A nanobody against a DUF4128 domain protein

A lysine on a target loop, close to a tryptophan, marks this site on a DUF4128 domain-containing protein from Hyphomicrobiales. The binder, a nanobody, covers that loop and a neighboring helical face. All complexes here are models, and all binding outcomes are predictions drawn from them.

Target: MPASGINGKIGDALEGHLVAFVTDRALPVYWLNKTGPSPTPPTYLETSLTRNNTRPTAFRTDTLKGLFQISVRSPLGVGNNPADEIADALVTLYARGTWITRDGITVRVANSWAAGPFKDDTRWHVPVIVDWFVQNNL

Starting nanobody: EVQLVESGGGLVQAGGSLRLSCAASGSTVSDYISGWYRQAPGKQRVVVASILTDGTTAYSNSVKGRFTISRDNAKNTVYLQMNSLKPEDTAVYYCWLRKSFGPDYWGQGTQVTVSS

Numbering is sequential along each chain, not by antibody convention. Each mutant is made from and compared with the template, the current best design, initially the starting nanobody.

We begin with D54Q, R98V and S100R. Binder D54 grazes target R102, R98 forms a salt bridge with target E15 and leans on W31, and S100 lies against target G11 and D12, hydrogen-bonding to the latter. Predicted affinity decreases sharply, and no reliable complex emerges. Arginine may be too bulky for the serine's place against the helix, though any of the three could be responsible.

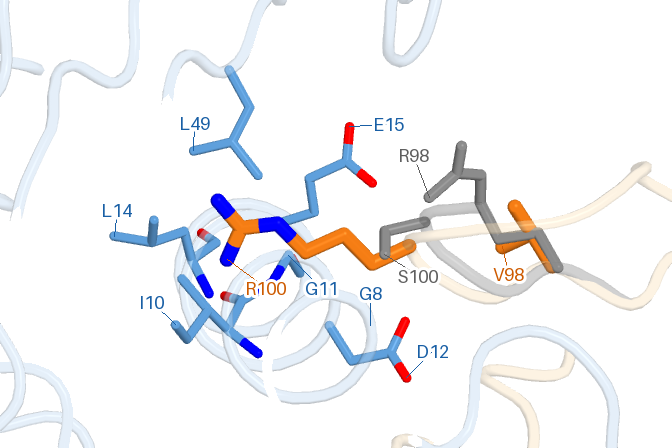
S100R and R98V overlaid on the template's pose near target G11, D12 and E15, with old side chains gray, new ones orange and target residues blue. Only one of the repeated predictions is pictured each time, with dashes for its possible hydrogen bonds; the discussion ignores those that don't recur across predictions.

K99T alters a CDR3 residue whose backbone hydrogen-bonds to target K34. The prediction is essentially unchanged, and the template stays. Threonine keeps that bond and adds another to K34, while binder S100 loses some contact with the helix, so gains and losses may cancel.

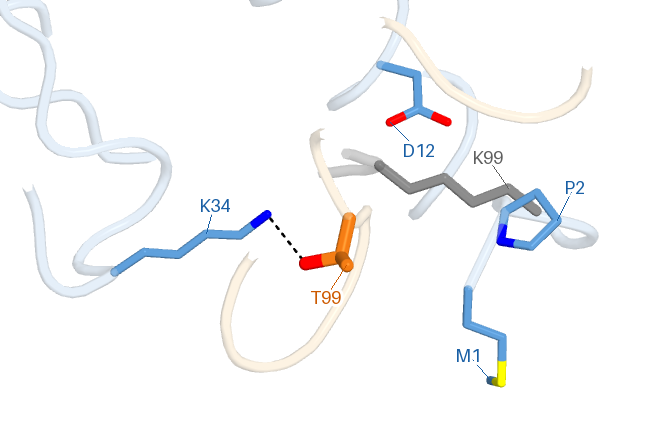
K99T with target D12 and K34.

T53S trims a CDR2 threonine that hydrogen-bonds to target D103. The mutant ranks level with the template and is not kept. Serine only brushes target R102 and D103, suggesting that the bond contributes little.

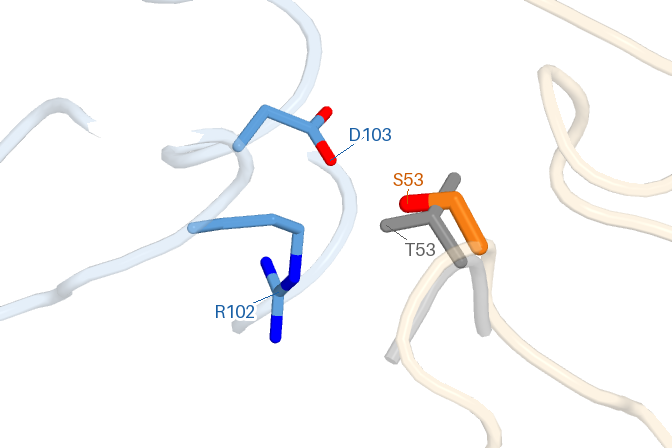
T53S with target R102 and D103.

Y32G, L52E and R98K come together. Binder Y32 has no consistent partner, L52 rests on target G16 and V19, and R98 pairs with target E15. The mutant scores far below the template, without a credible docking. Putting a charge against the nonpolar V19 is a plausible cause, but it is not tested alone.

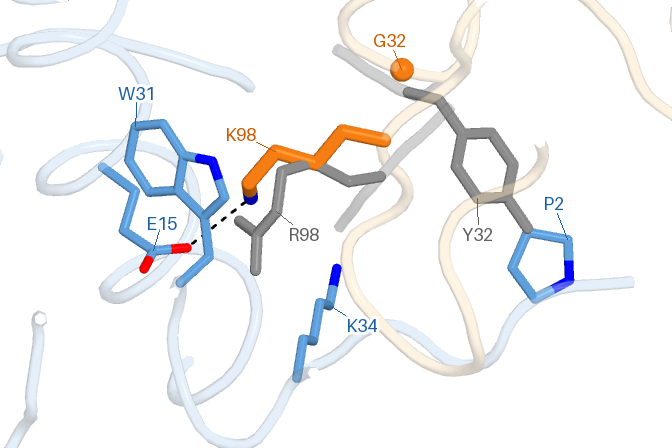
R98K and Y32G with target E15, W31 and K34.

T53D, K99P and G102V replace the binder's link to target D103 and two residues whose backbones bond to target K34. This combination is predicted to diminish binding greatly, and its placement is uncertain. Aspartate could repel D103, while proline and valine could distort CDR3 by restricting its backbone.

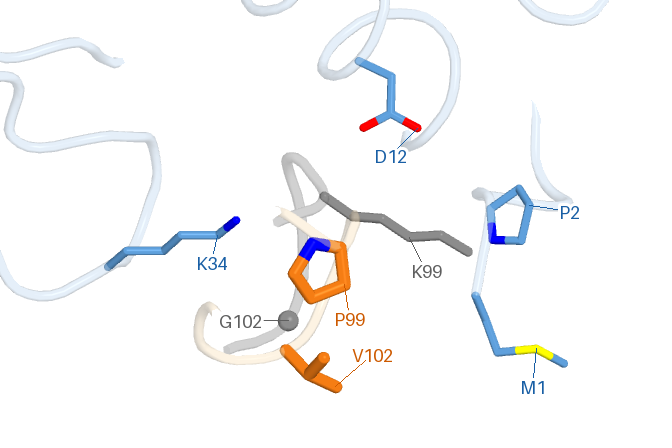
K99P and G102V with target D12 and K34.

D54E lengthens the acid that just reaches target R102. Predicted affinity holds steady, so the template keeps aspartate. Glutamate does form a salt bridge with R102, but an ion pair at the rim probably gains little over contact with water.

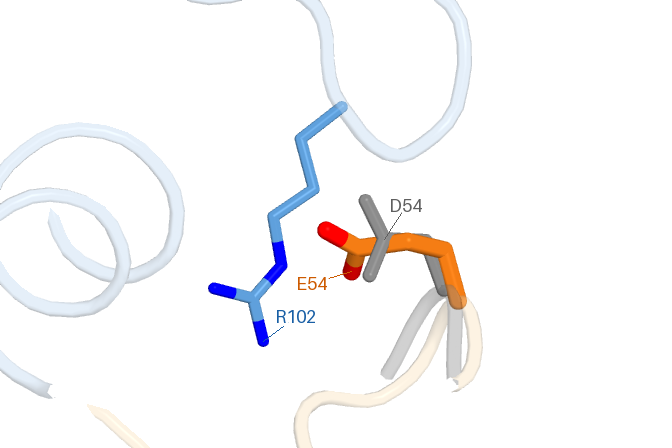
D54E with target R102.

Next are D54T, Y59M and S100G. Binder D54 skims target R102, Y59 skims target T23 and D24, and S100 bonds to target D12. The mutant comes out far behind in the prediction, with no dependable binding mode. Glycine removes the serine hydroxyl and may loosen CDR3, although the other substitutions could share the blame.

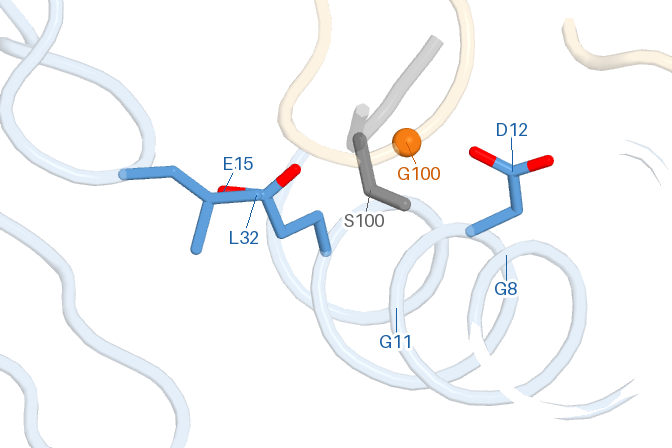
S100G overlaid on the template's pose near target G8, G11 and D12.

S50F puts an aromatic ring in place of a serine hydrogen-bonded to target T23. Alone, it ranks far lower, and the model cannot settle on a complex. Phenylalanine has no hydroxyl to offer and is probably too large to fit against the helix.

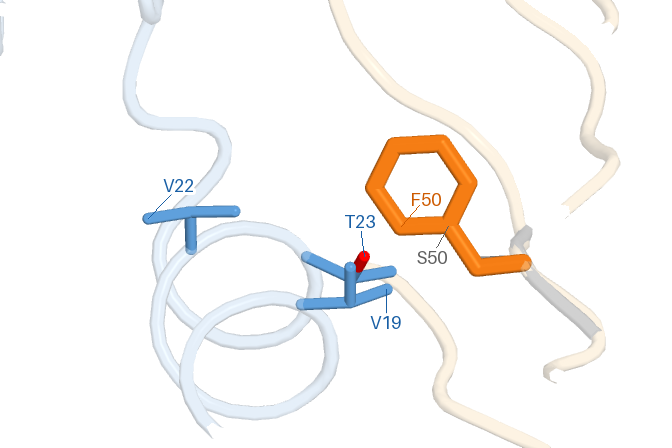
S50F overlaid on the template's pose near target V19, V22 and T23.

A58E changes an alanine that nestles against target A20 and T23. Predicted affinity decreases steeply, leaving no trustworthy pose. A long acid likely crowds this close contact and may also be repelled by target D24.

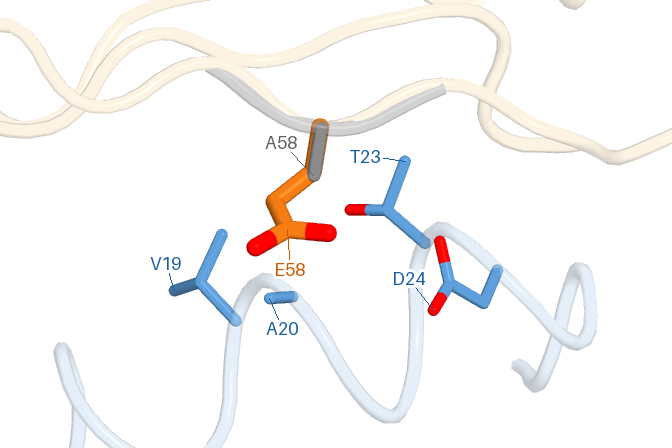
A58E overlaid on the template's pose near target A20, T23 and D24.

F101W enlarges the CDR3 ring that lies on target N7, G8 and L32. The prediction hardly moves, and phenylalanine stays. Tryptophan keeps G8 but trades the others for target M1 and S4, hydrogen-bonding to S4 in an apparently even exchange.

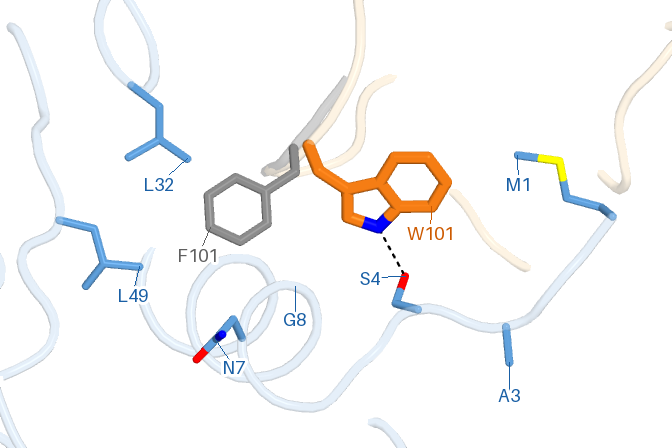
F101W with target M1, S4, N7, G8 and L32.

G102Q adds a side chain where the binder's backbone bonds to target K34. It is predicted to boost binding substantially, and the mutant becomes the template. The glutamine makes no lasting contact in this model; binder F101 gains target L49, and K99 loses its backbone bond to K34. These contacts do not explain the gain, though replacing glycine may steady the loop.

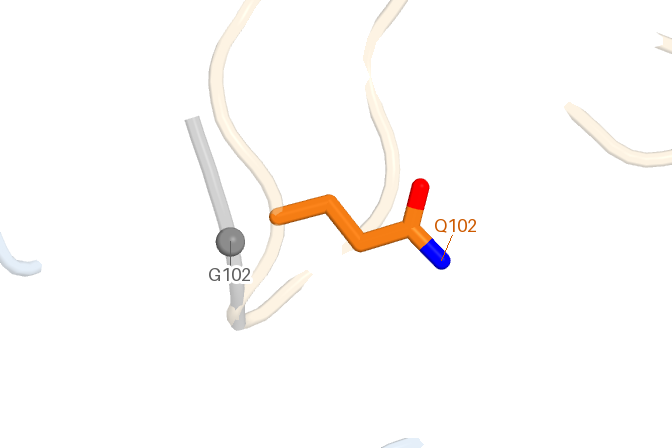
G102Q, with no target residue near enough to draw.

T53K, A58V and D104H follow. In this template, binder T53 lightly touches target R102 and D103, A58 sits against target A20 and T23, and D104 forms a salt bridge with target K34. The mutant scores far below the template and cannot be placed reliably. Valine may crowd position 58, as glutamate seemed to, but the effects cannot be separated.

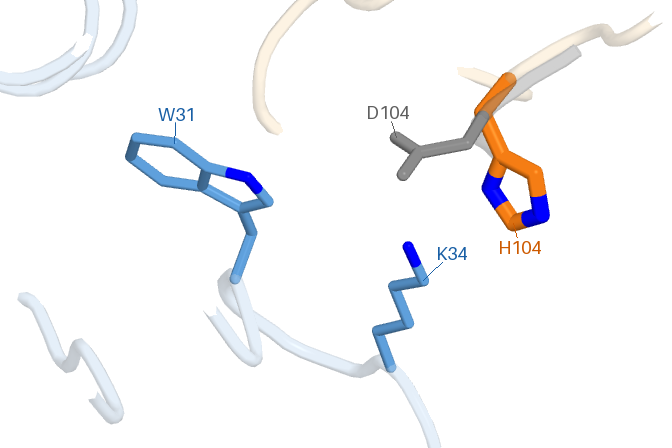
D104H overlaid on the template's pose near target W31 and K34.

D104E extends the acid paired with target K34 by one methylene. Predicted affinity increases, and this becomes the template. Glutamate gives up the salt bridge and only grazes target W31. The pairing is evidently dispensable, but the contacts offer no clear reason for the improvement.

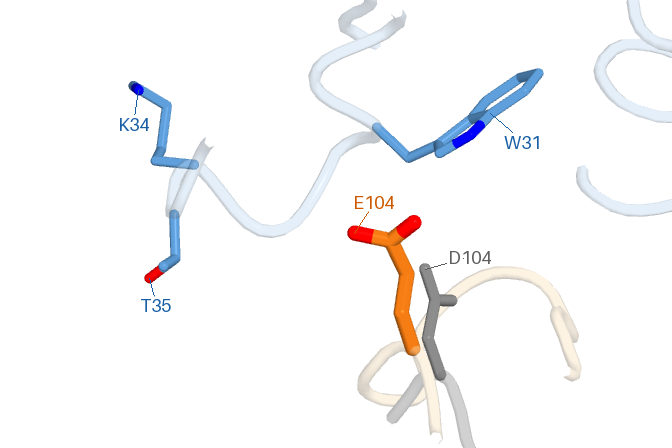
D104E with target W31, K34 and T35.

R98L swaps the arginine that bridges to target E15 and leans on W31 for a nonpolar residue. The two designs rank about equally, so the template is unchanged. Leucine lies against target W31 and K34, binder K99 regains its backbone bond to K34, and S100 adds bonds to the helix backbone. Together these seem to offset the lost ion pair.

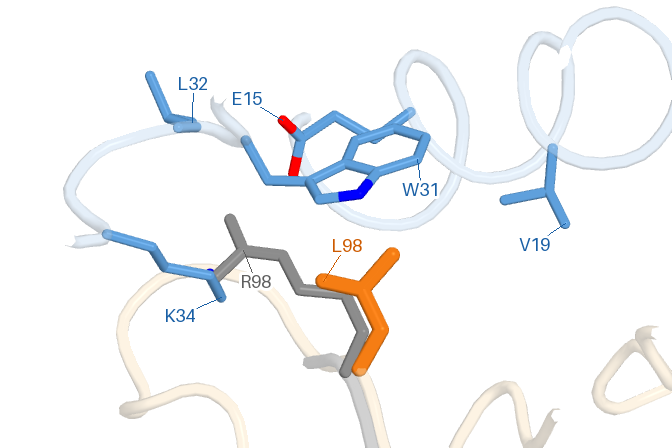
R98L with target E15, W31 and K34.

S50T and Y59V are then combined with R98L. Binder S50 touches and hydrogen-bonds to target T23, Y59 brushes target T23 and D24, and R98 still pairs with target E15. The mutant comes out ahead in the prediction, and all three substitutions enter the template. Threonine keeps the T23 bond and adds contact with target V19, valine remains peripheral, and leucine again meets W31 and K34. Binder N61 also gains a bond to the target D24 backbone. Since R98L alone was neutral, threonine's snug fit is an attractive explanation, but Y59V or the combination could matter too.

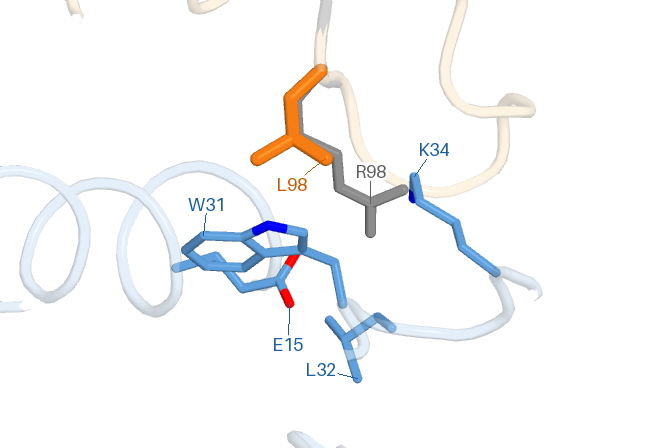
R98L in the triple mutant, with target E15, W31, L32 and K34.

T53I, S100L and F101V introduce aliphatic side chains. Binder T53 here bonds to target D103, S100 makes a network of bonds to target D12, and F101 covers target N7 and G8. Predicted affinity decreases greatly, and the template stands. Isoleucine loses the D103 bond, leucine reaches target L32 but bonds to D12 only through its backbone, and valine scarcely meets G8. Binder K99 also loses a salt bridge with D12. Weaker anchoring of CDR3 on the helix is the likely cause, though no substitution is isolated.

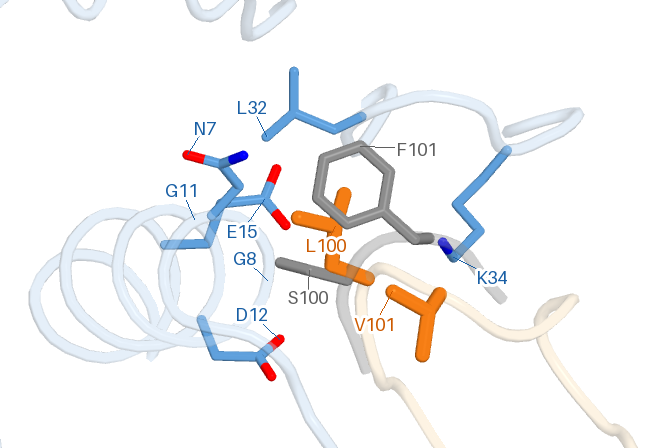
S100L and F101V with target N7, G8, D12 and L32.

The best design carries S50T, Y59V, R98L, G102Q and D104E, and ranks far above the start with a confidently modeled interface. In this complex, binder Q102 bonds to target K34 through its backbone, and E104 rests against that lysine.

Its sequence: EVQLVESGGGLVQAGGSLRLSCAASGSTVSDYISGWYRQAPGKQRVVVATILTDGTTAVSNSVKGRFTISRDNAKNTVYLQMNSLKPEDTAVYYCWLLKSFQPEYWGQGTQVTVSS

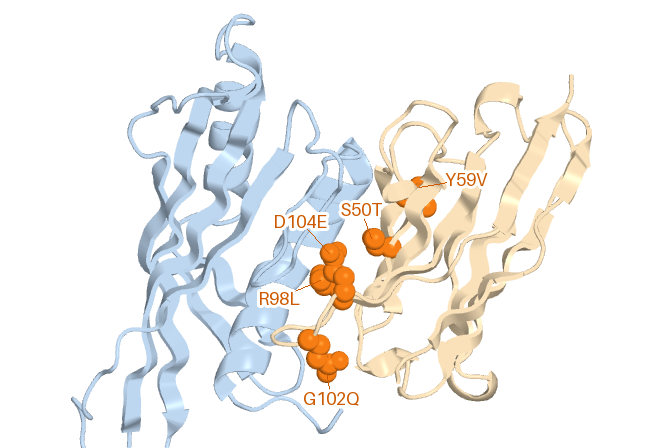
The whole final complex, target pale blue and binder pale orange, with side chains that differ from the start as orange spheres.

The predictions favor compact binder residues against target V19, A20 and T23: serine or threonine at 50 to bond with T23, and alanine at 58, with leucine retained at 52. In CDR3, they favor serine at 100 for target D12 and an aromatic ring at 101 over target G8, although the evidence against alternatives comes from combined mutants. Beside target W31 and K34, position 98 accepts arginine or leucine, while glutamine is preferred to glycine at 102 and glutamate to aspartate at 104. Framework Q44 and K64 hold the edges at target P39 and D24 but remain untested. Avoid bulk at 50 and a long acid at 58, and expect little from an extra salt bridge at the rim.